# Designing a minibinder against an archaeal dehydratase

How can a small protein satisfy the backbone hydrogen bonds of an exposed strand while also fitting the hydrophobic and charged side chains around it? That is the problem posed by this site on a putative pterin-4-alpha-carbinolamine dehydratase from Archaea. All structures and binding outcomes here are computed, and none is measured in an assay.

Target sequence: MENASVAEAVRRLASGKCVTCNDAKPFTVAEASERLKDLPGWVLQSGSIQKEFRFKSYLAGLDFADSLGKIAELENHHPDLFIGWRRVKVVLSTHAIRGLSQNDFVMAAKSELEYSKYEDSMRR

Starting binder: GYNPNKTKIYLYARPFEGKEMSDEERKRFVKDFKEGIDILIKKGFKVVEYLDLGDNEFEVIFLR

Here is the predicted structure of the unmutated complex.
């Protein structure tokens, strides 16, 4: 996930805005799977997309979760976060349509941008 | 279920998968877990459930 093409795709997706989608048709599995090509490490599971992020410390995971909470408030689209020992799993779906919308992929990309602040420590 | 318009955090005090913790690592983890609860409360998260799962495992559910 570190090549320039993938990083560009993530930045482009993350520049989007979450919008009200109460009447949208949820993405099919095929549509969701195609979109996941731009989000390495994210998996489709039972109408949601999710990824587990790793950290050097427990407190770094909490900082990340707090940052995602703030982003979610700004975008009015909220993940479920599962915080364990130096792990944060982010789970996204659109409750109003009982499935996946563009908002889920936008929030996933924003999560990736936020996580990039920690990635240098994982490589070194 | 919890309100879908709020960020929900499931905070676990569990060994991460595939790792055996030494006694000292476990003590540090429990200390950090308790500190983590305080940190989330100070950041505006509200505790909605606290579960003792046994075997030094805990789950706290927060909403923001």
């Amino acid at each position: 996930m570190e090549n320039a093409s993938v990083a560009e795709a993530v930045r482009r997706l993350a520049s989007g805005k979450c919008v009200t989608c109460n009447d949208a048709k949820p993405f099919t599995v095929a549509e969701a799977s195609e979109r996941l090509k731009d989000l390495p490490g994210w998996v489709l599971q039972s109408g949601s997309i999710q990824k587990e992020f790793r950290f050097k410390s427990y407190l770094a995971g909490l900082d990340f979760a707090d940052s995602l909470g703030k982003i979610a408030e700004l975008e009015n689209h909220h993940p479920d976060l599962f915080i364990g020992w130096r792990r944060v799993k982010v789970v996204l779906s659109t409750h109003a349509i009982r499935g996946l919308s563009q908002n889920d992929f936008v929030m996933a990309a924003k999560s990736e941008l936020e996580y990039s602040k920690y990635e240098d420590s994982m490589r070194r | 279920g919890y309100n879908p318009n709020k960020t929900k955090i499931y905070l676990y005090a569990r060994p991460f998968e595939g790792k055996e913790m030494s006694d000292e690592e476990r003590k540090r983890f429990v200390k950090d877990f308790k500190e983590g609860i305080d940190i989330l409360i100070k950041k505006g998260f509200k505790v909605v459930e606290y579960l003792d799962l046994g075997d030094n495992e805990f789950e706290v559910i927060f909403l923001r």

The binder's first strand pairs with target L81 and I83, and its helix faces target Y58, L62 and W85. Residues belong to the binder unless marked as the target's. Each trial is compared with the parent, the best design so far.

## 1. I9->F + F16->R + G36->E

Strand residue I9 rests against target L81 and I83, loop residue F16 meets target R87, and helix residue G36 grazes target Y58 and L62. What happens to binding with these edits?

Prediction: Binding decreases, and the parent stays. The variant has no reliable pose. Crowding at position 9 or 36, or repulsion between R16 and target R87, could contribute.

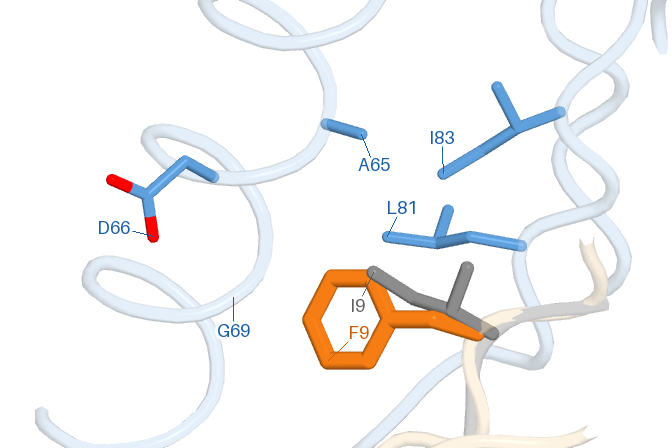
I9->F beside target A65, L81 and I83, with the old side chain gray, the new one orange and target residues blue. Dashes in these pictures mark polar contacts in a single prediction; a bond that most other predictions lack is treated as absent in the text.

## 2. N5->Q + Y12->I

Loop residue N5 makes a backbone hydrogen bond to target H78, while strand residue Y12 touches target F82 and pairs with target I83. Should these edits go into affinity maturation?

Prediction: They are optional, as binding seems unaffected. The parent stays. Both positions keep their contacts, and Q5 hydrogen-bonds to target H95, which P4 no longer touches. Position 12 apparently does not need an aromatic ring.

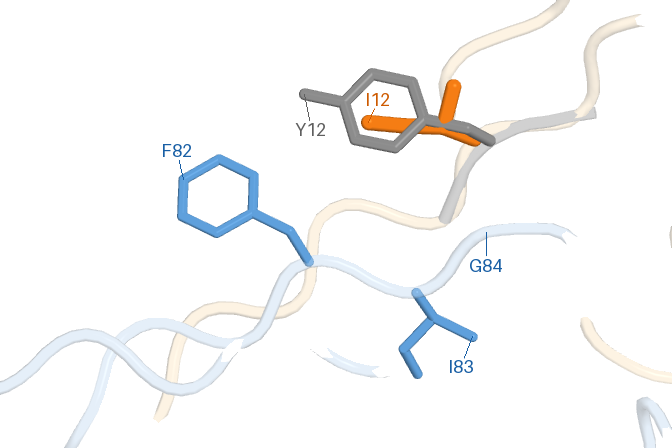
Y12->I beside target F82, I83 and G84.

## 3. K19->E

Loop residue K19 lies near the positively charged target R86. Is there any binding benefit from this edit?

Prediction: Yes, a large one, and the variant becomes the parent. E19 forms a salt bridge with target R87. Elsewhere, F16 reaches target I83, E25 meets target W85, and D32 hydrogen-bonds to that tryptophan. Removing a positive charge beside two target arginines probably relieves repulsion.

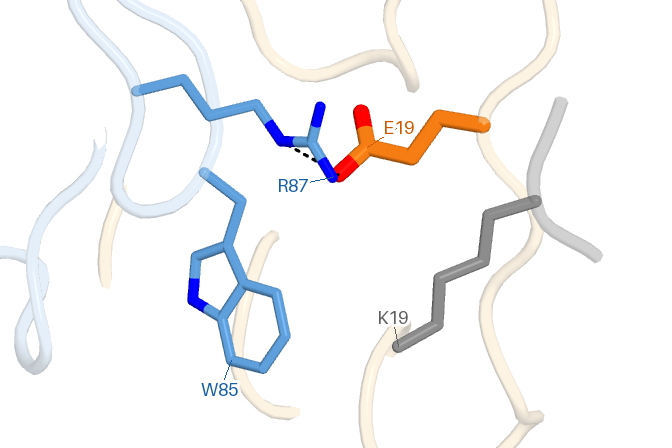
K19->E near target W85 and R87, with the old binder laid onto the new pose.

## 4. Y12->F + F16->P + G36->N

Y12 contacts target F82 and I83, F16 nestles among target E52, F82, I83, G84 and R87, and G36 skims target Y58 and L62. How does binding respond?

Prediction: Binding decreases sharply, so the parent stays. No dependable pose emerges. Proline may sacrifice the ring's broad packing, or asparagine may crowd the helix against the target, but the effects are not separated.

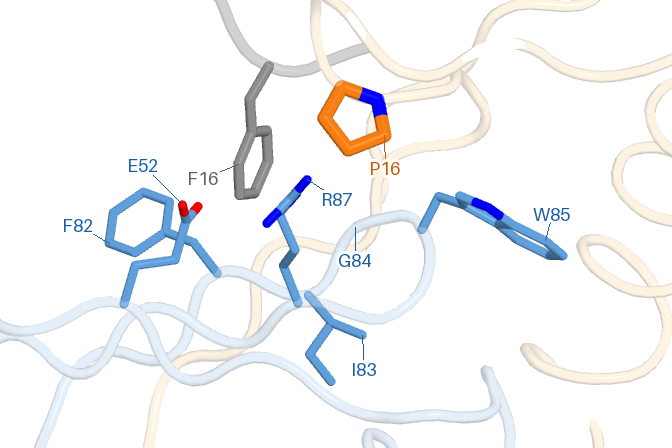
F16->P among target E52, F82, I83, G84 and R87.

## 5. Y12->F + K43->L

Y12 lies against target F82 and pairs with target I83, while helix residue K43 forms salt bridges with target D63 and D66. Should this pair go forward?

Prediction: It is optional, with binding about the same, and the parent stays. F12 preserves the strand contacts. L43 touches target D66 without the salt bridges, and F45 loses its packing there. Those bridges seem dispensable, and the loss in trial 4 more likely came from position 16 or 36.

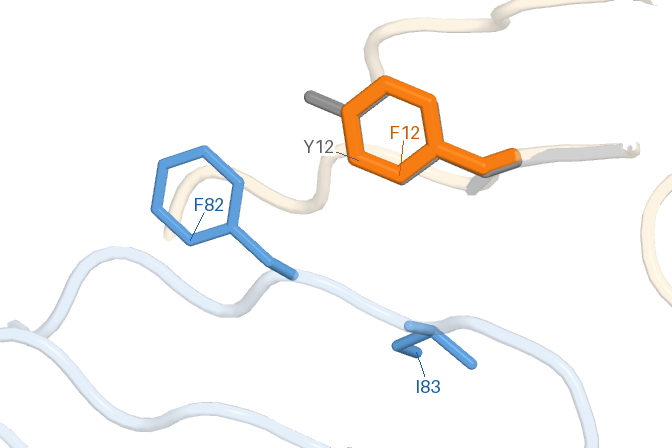
Y12->F beside target F82 and I83.

## 6. D32->E + G36->A

In the helix, D32 touches target Y58 and hydrogen-bonds to target W85, while G36 only brushes target Y58 and L62. Does binding benefit?

Prediction: No, the pair is a large liability, and the parent stays. Both new side chains contact target Y58, but the hydrogen bond to target W85 disappears, as does F16's contact with target I83. The extra bulk may displace the helix, though either edit could be responsible.

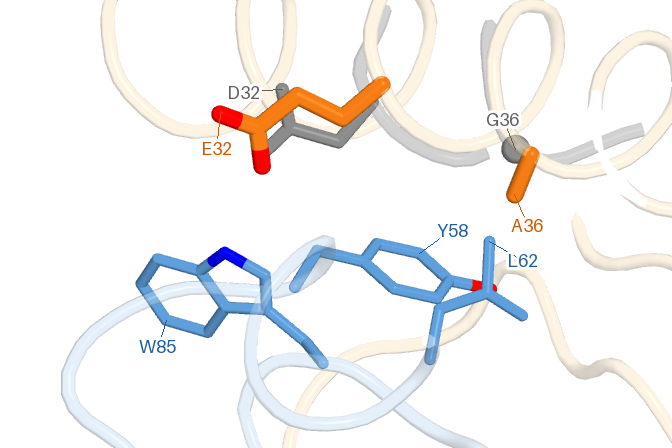
D32->E + G36->A beside target Y58, L62 and W85.

## 7. G1->N + I9->N + F33->M

Terminal G1 grazes target D80, I9 sits against target L81 and I83, and helix residue F33 lightly touches target Y58. What happens to binding?

Prediction: Binding falls steeply, and the parent stays. The variant cannot be placed reliably. A polar asparagine at position 9 plausibly suits its hydrophobic neighbours poorly, although the other edits may contribute.

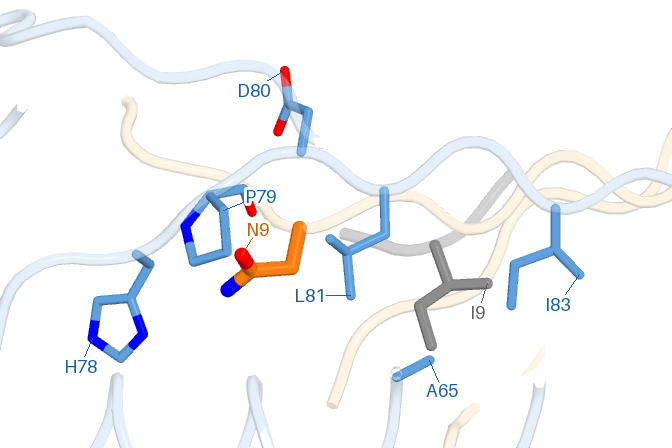
I9->N near target A65, L81 and I83, with the variant laid onto the parent's pose.

## 8. Y2->V + Y10->R + E25->W

Loop residue Y2 makes a backbone hydrogen bond to target D80. Strand residue Y10 covers target D80 and F82 and pairs with target L81 and I83, while helix residue E25 meets target W85. Should these edits advance?

Prediction: No, they seem to undermine binding severely. The parent stays. Without a trustworthy pose the cause is uncertain, but losing aromatic packing in the middle of the paired strand is one possibility.

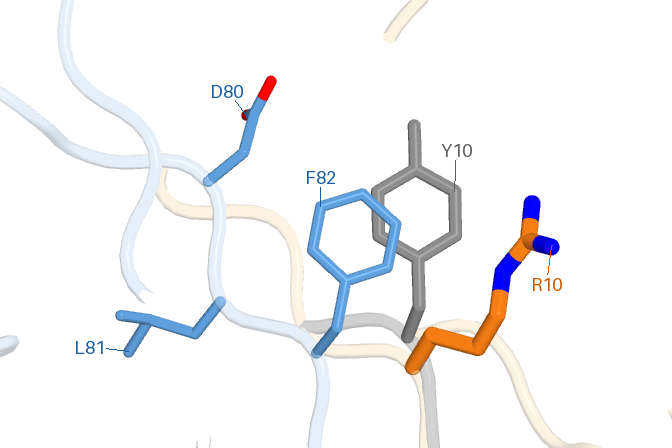
Y10->R beside target D80, L81 and F82.

## 9. Y2->R + L11->N + D32->E

Y2 hydrogen-bonds to target D80, strand residue L11 touches target I83, and D32 contacts target Y58 and W85. Is there any gain in binding?

Prediction: None. The set is a liability, and the parent stays. R2 lies against target H78, N11 trades hydrophobic packing for a hydrogen bond to target Y58, and E32 again lacks the bond to target W85. The new contacts apparently fail to repay those lost.

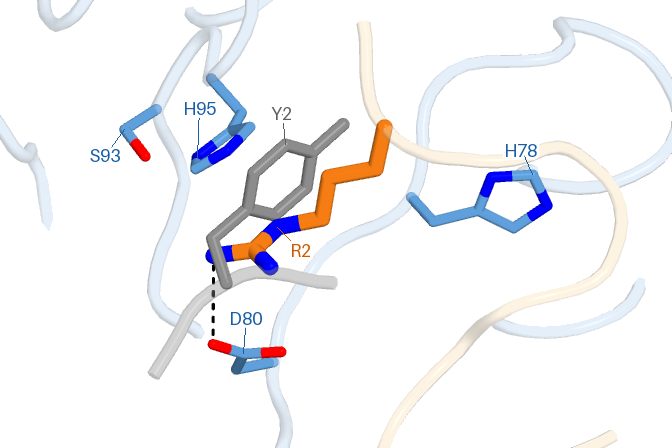
Y2->R near target H78, D80 and H95, with the old binder laid onto the new pose.

## 10. F29->L + F33->A

On the helix, F29 presses against target G84 and W85, while F33 hardly reaches target Y58. How does binding change?

Prediction: Binding increases greatly, and both edits enter the parent. L29 retains target W85, and A33 still only grazes target Y58. T7 gains a backbone hydrogen bond to target H78, while P4 and L11 lose packing. These contacts do not explain so large a gain, though smaller side chains may let the helix settle better.

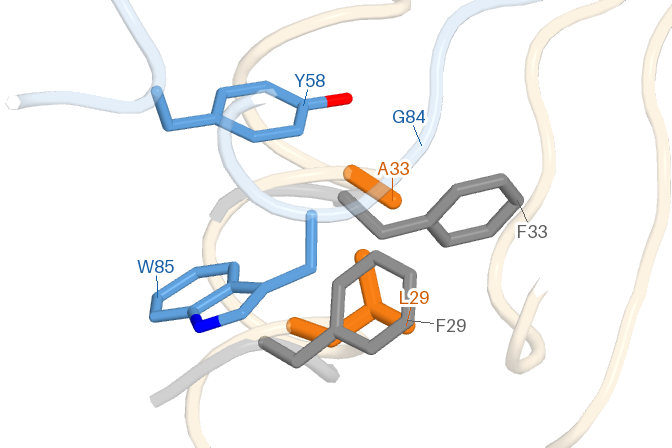
F29->L + F33->A beside target Y58, G84 and W85.

## 11. K6->F + M21->L + I37->L

In the loops, K6 brushes target H78 and M21 rests on target W85. Helix residue I37 has no lasting target contact. Do these edits belong in affinity maturation?

Prediction: They are optional, since binding seems unchanged. The parent stays. F6 skims target H78 and P79, L21 keeps target W85, and L37 remains off the interface. The edited positions gain little contact, which may explain the tie.

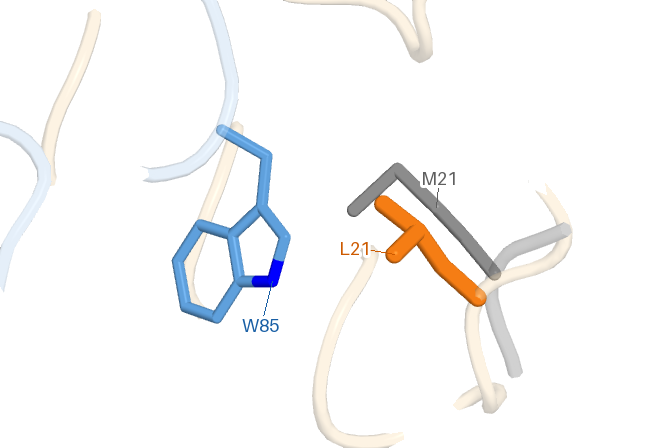
M21->L beside target W85.

## 12. K8->T + M21->L + F45->W

Strand residue K8 pairs with target L81, M21 touches target W85, and loop residue F45 grazes target D66. Do the edits offer any binding benefit?

Prediction: Yes, binding improves, and all three enter the parent. T8 and L21 keep the old contacts, while W45 hydrogen-bonds to target D66 and lies against target G69. G1, P4 and Y12 also gain contacts. Tryptophan's ring NH supplies a donor that phenylalanine lacks, a plausible contribution that this trial does not isolate.

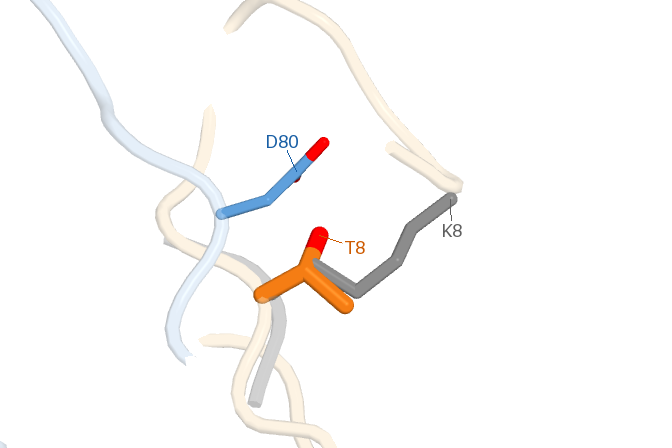
K8->T beside target D80.

## 13. K6->Y

K6 makes only glancing contact with target H78. What happens to binding with tyrosine here?

Prediction: Binding stays put, as does the parent. Y6 also just brushes target H78, although T8 adds a backbone hydrogen bond with target P79. This side chain is probably too peripheral to matter much.

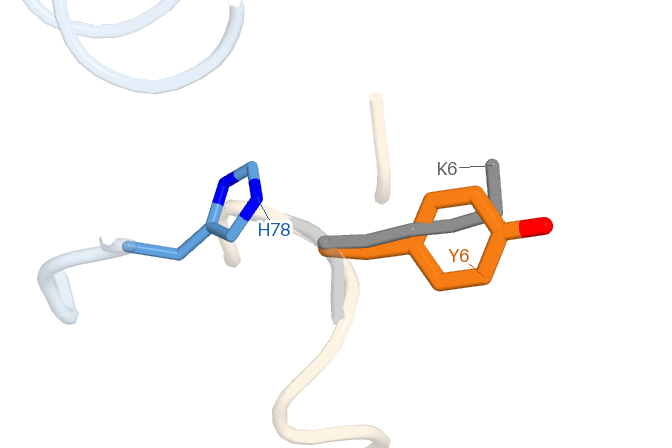
K6->Y beside target H78.

## 14. R64->H

R64, on the binder's third strand, lightly touches target D66, K70 and E73. Should this edit go forward?

Prediction: It is optional, as binding appears unaffected. The parent stays. H64 grazes only target E73, and E35 gains contact with target L59. Neither residue at position 64 seems to contribute much.

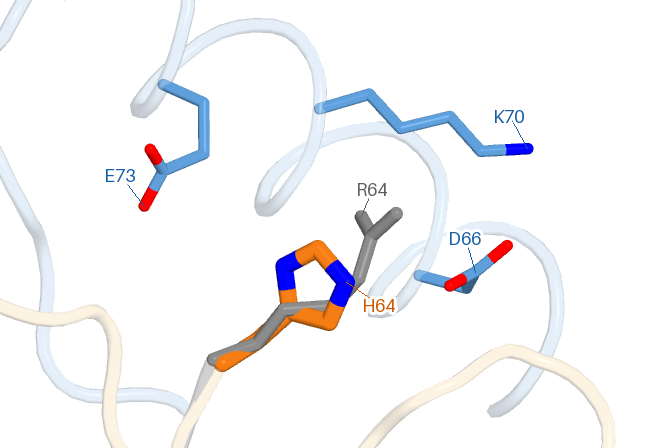
R64->H near target D66, K70 and E73.

## 15. P4->S + T7->D

Loop residue P4 rests on target H95. Strand residue T7 fits against target G69, P79 and L81 and hydrogen-bonds to target H78. Is there any binding benefit?

Prediction: None. The pair weakens binding, and the parent stays. S4 retains target H95. D7 still hydrogen-bonds to target H78 but loses target P79 and L81 and lies near the negative target E73. The backbone bonds from positions 5 and 7 to target H78 also vanish. Repulsion and lost packing are likely causes, though removing proline may also loosen the loop.

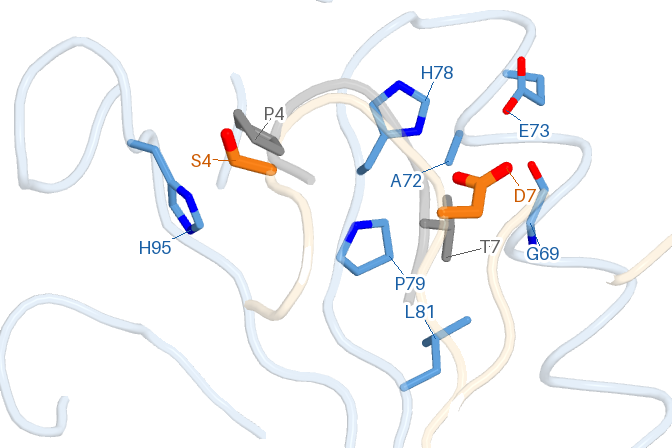
P4->S + T7->D near target E73, H78, P79, L81 and H95.

## 16. E19->I

E19 forms a salt bridge with target R87. What does isoleucine do to binding?

Prediction: Binding holds steady, and the parent stays. I19 lies against target R87 without a salt bridge. This suggests that trial 3 gained mainly by removing lysine's positive charge, although the new packing may compensate for the lost bridge.

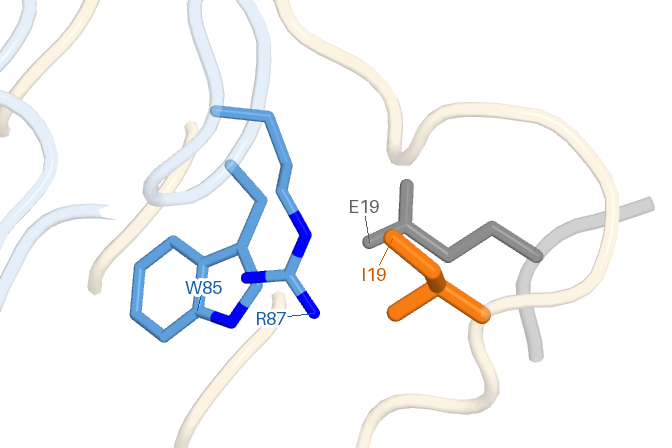
E19->I beside target W85 and R87.

## What this target wants from a binder

The best design in the series comes from trial 12 and is predicted to bind far better than the start. It carries K8->T + K19->E + M21->L + F29->L + F33->A + F45->W.

Final binder: GYNPNKTTIYLYARPFEGEELSDEERKRLVKDAKEGIDILIKKGWKVVEYLDLGDNEFEVIFLR

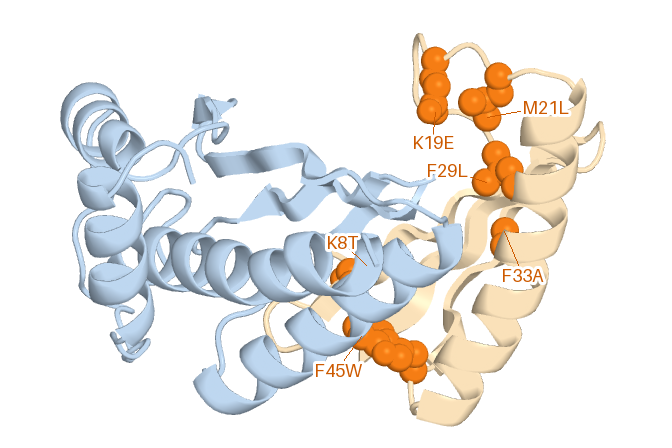
The final complex, with the target pale blue, the binder pale orange and side chains that differ from the start as orange spheres.

The predictions favor a strand whose positions 8, 10 and 12 pair with the backbone of target L81 and I83. The best designs support it with small, uncharged T7, aliphatic I9 and aromatic Y10, while F16 spreads across the patch around target F82 and R87. Position 12 accepts tyrosine, phenylalanine or isoleucine, and position 19 can be acidic or hydrophobic.

Facing target Y58, L62 and W85, the favored helix combines leucine at 29 and alanine at 33 with the short D32 and G36. Methionine or leucine at 21 covers target W85, and the best design has a tryptophan at 45 donating a hydrogen bond to target D66. Positions 6, 43 and 64 tolerate the replacements tried.

The clearest thing to avoid is a positive charge at 19. The predictions also disfavor variants with an acid at 7, asparagine at 9 or 11, extra bulk at 9, 32 or 36, or no aromatic ring at 10 or 16. Those warnings are less certain, because each rests on edits made in combination.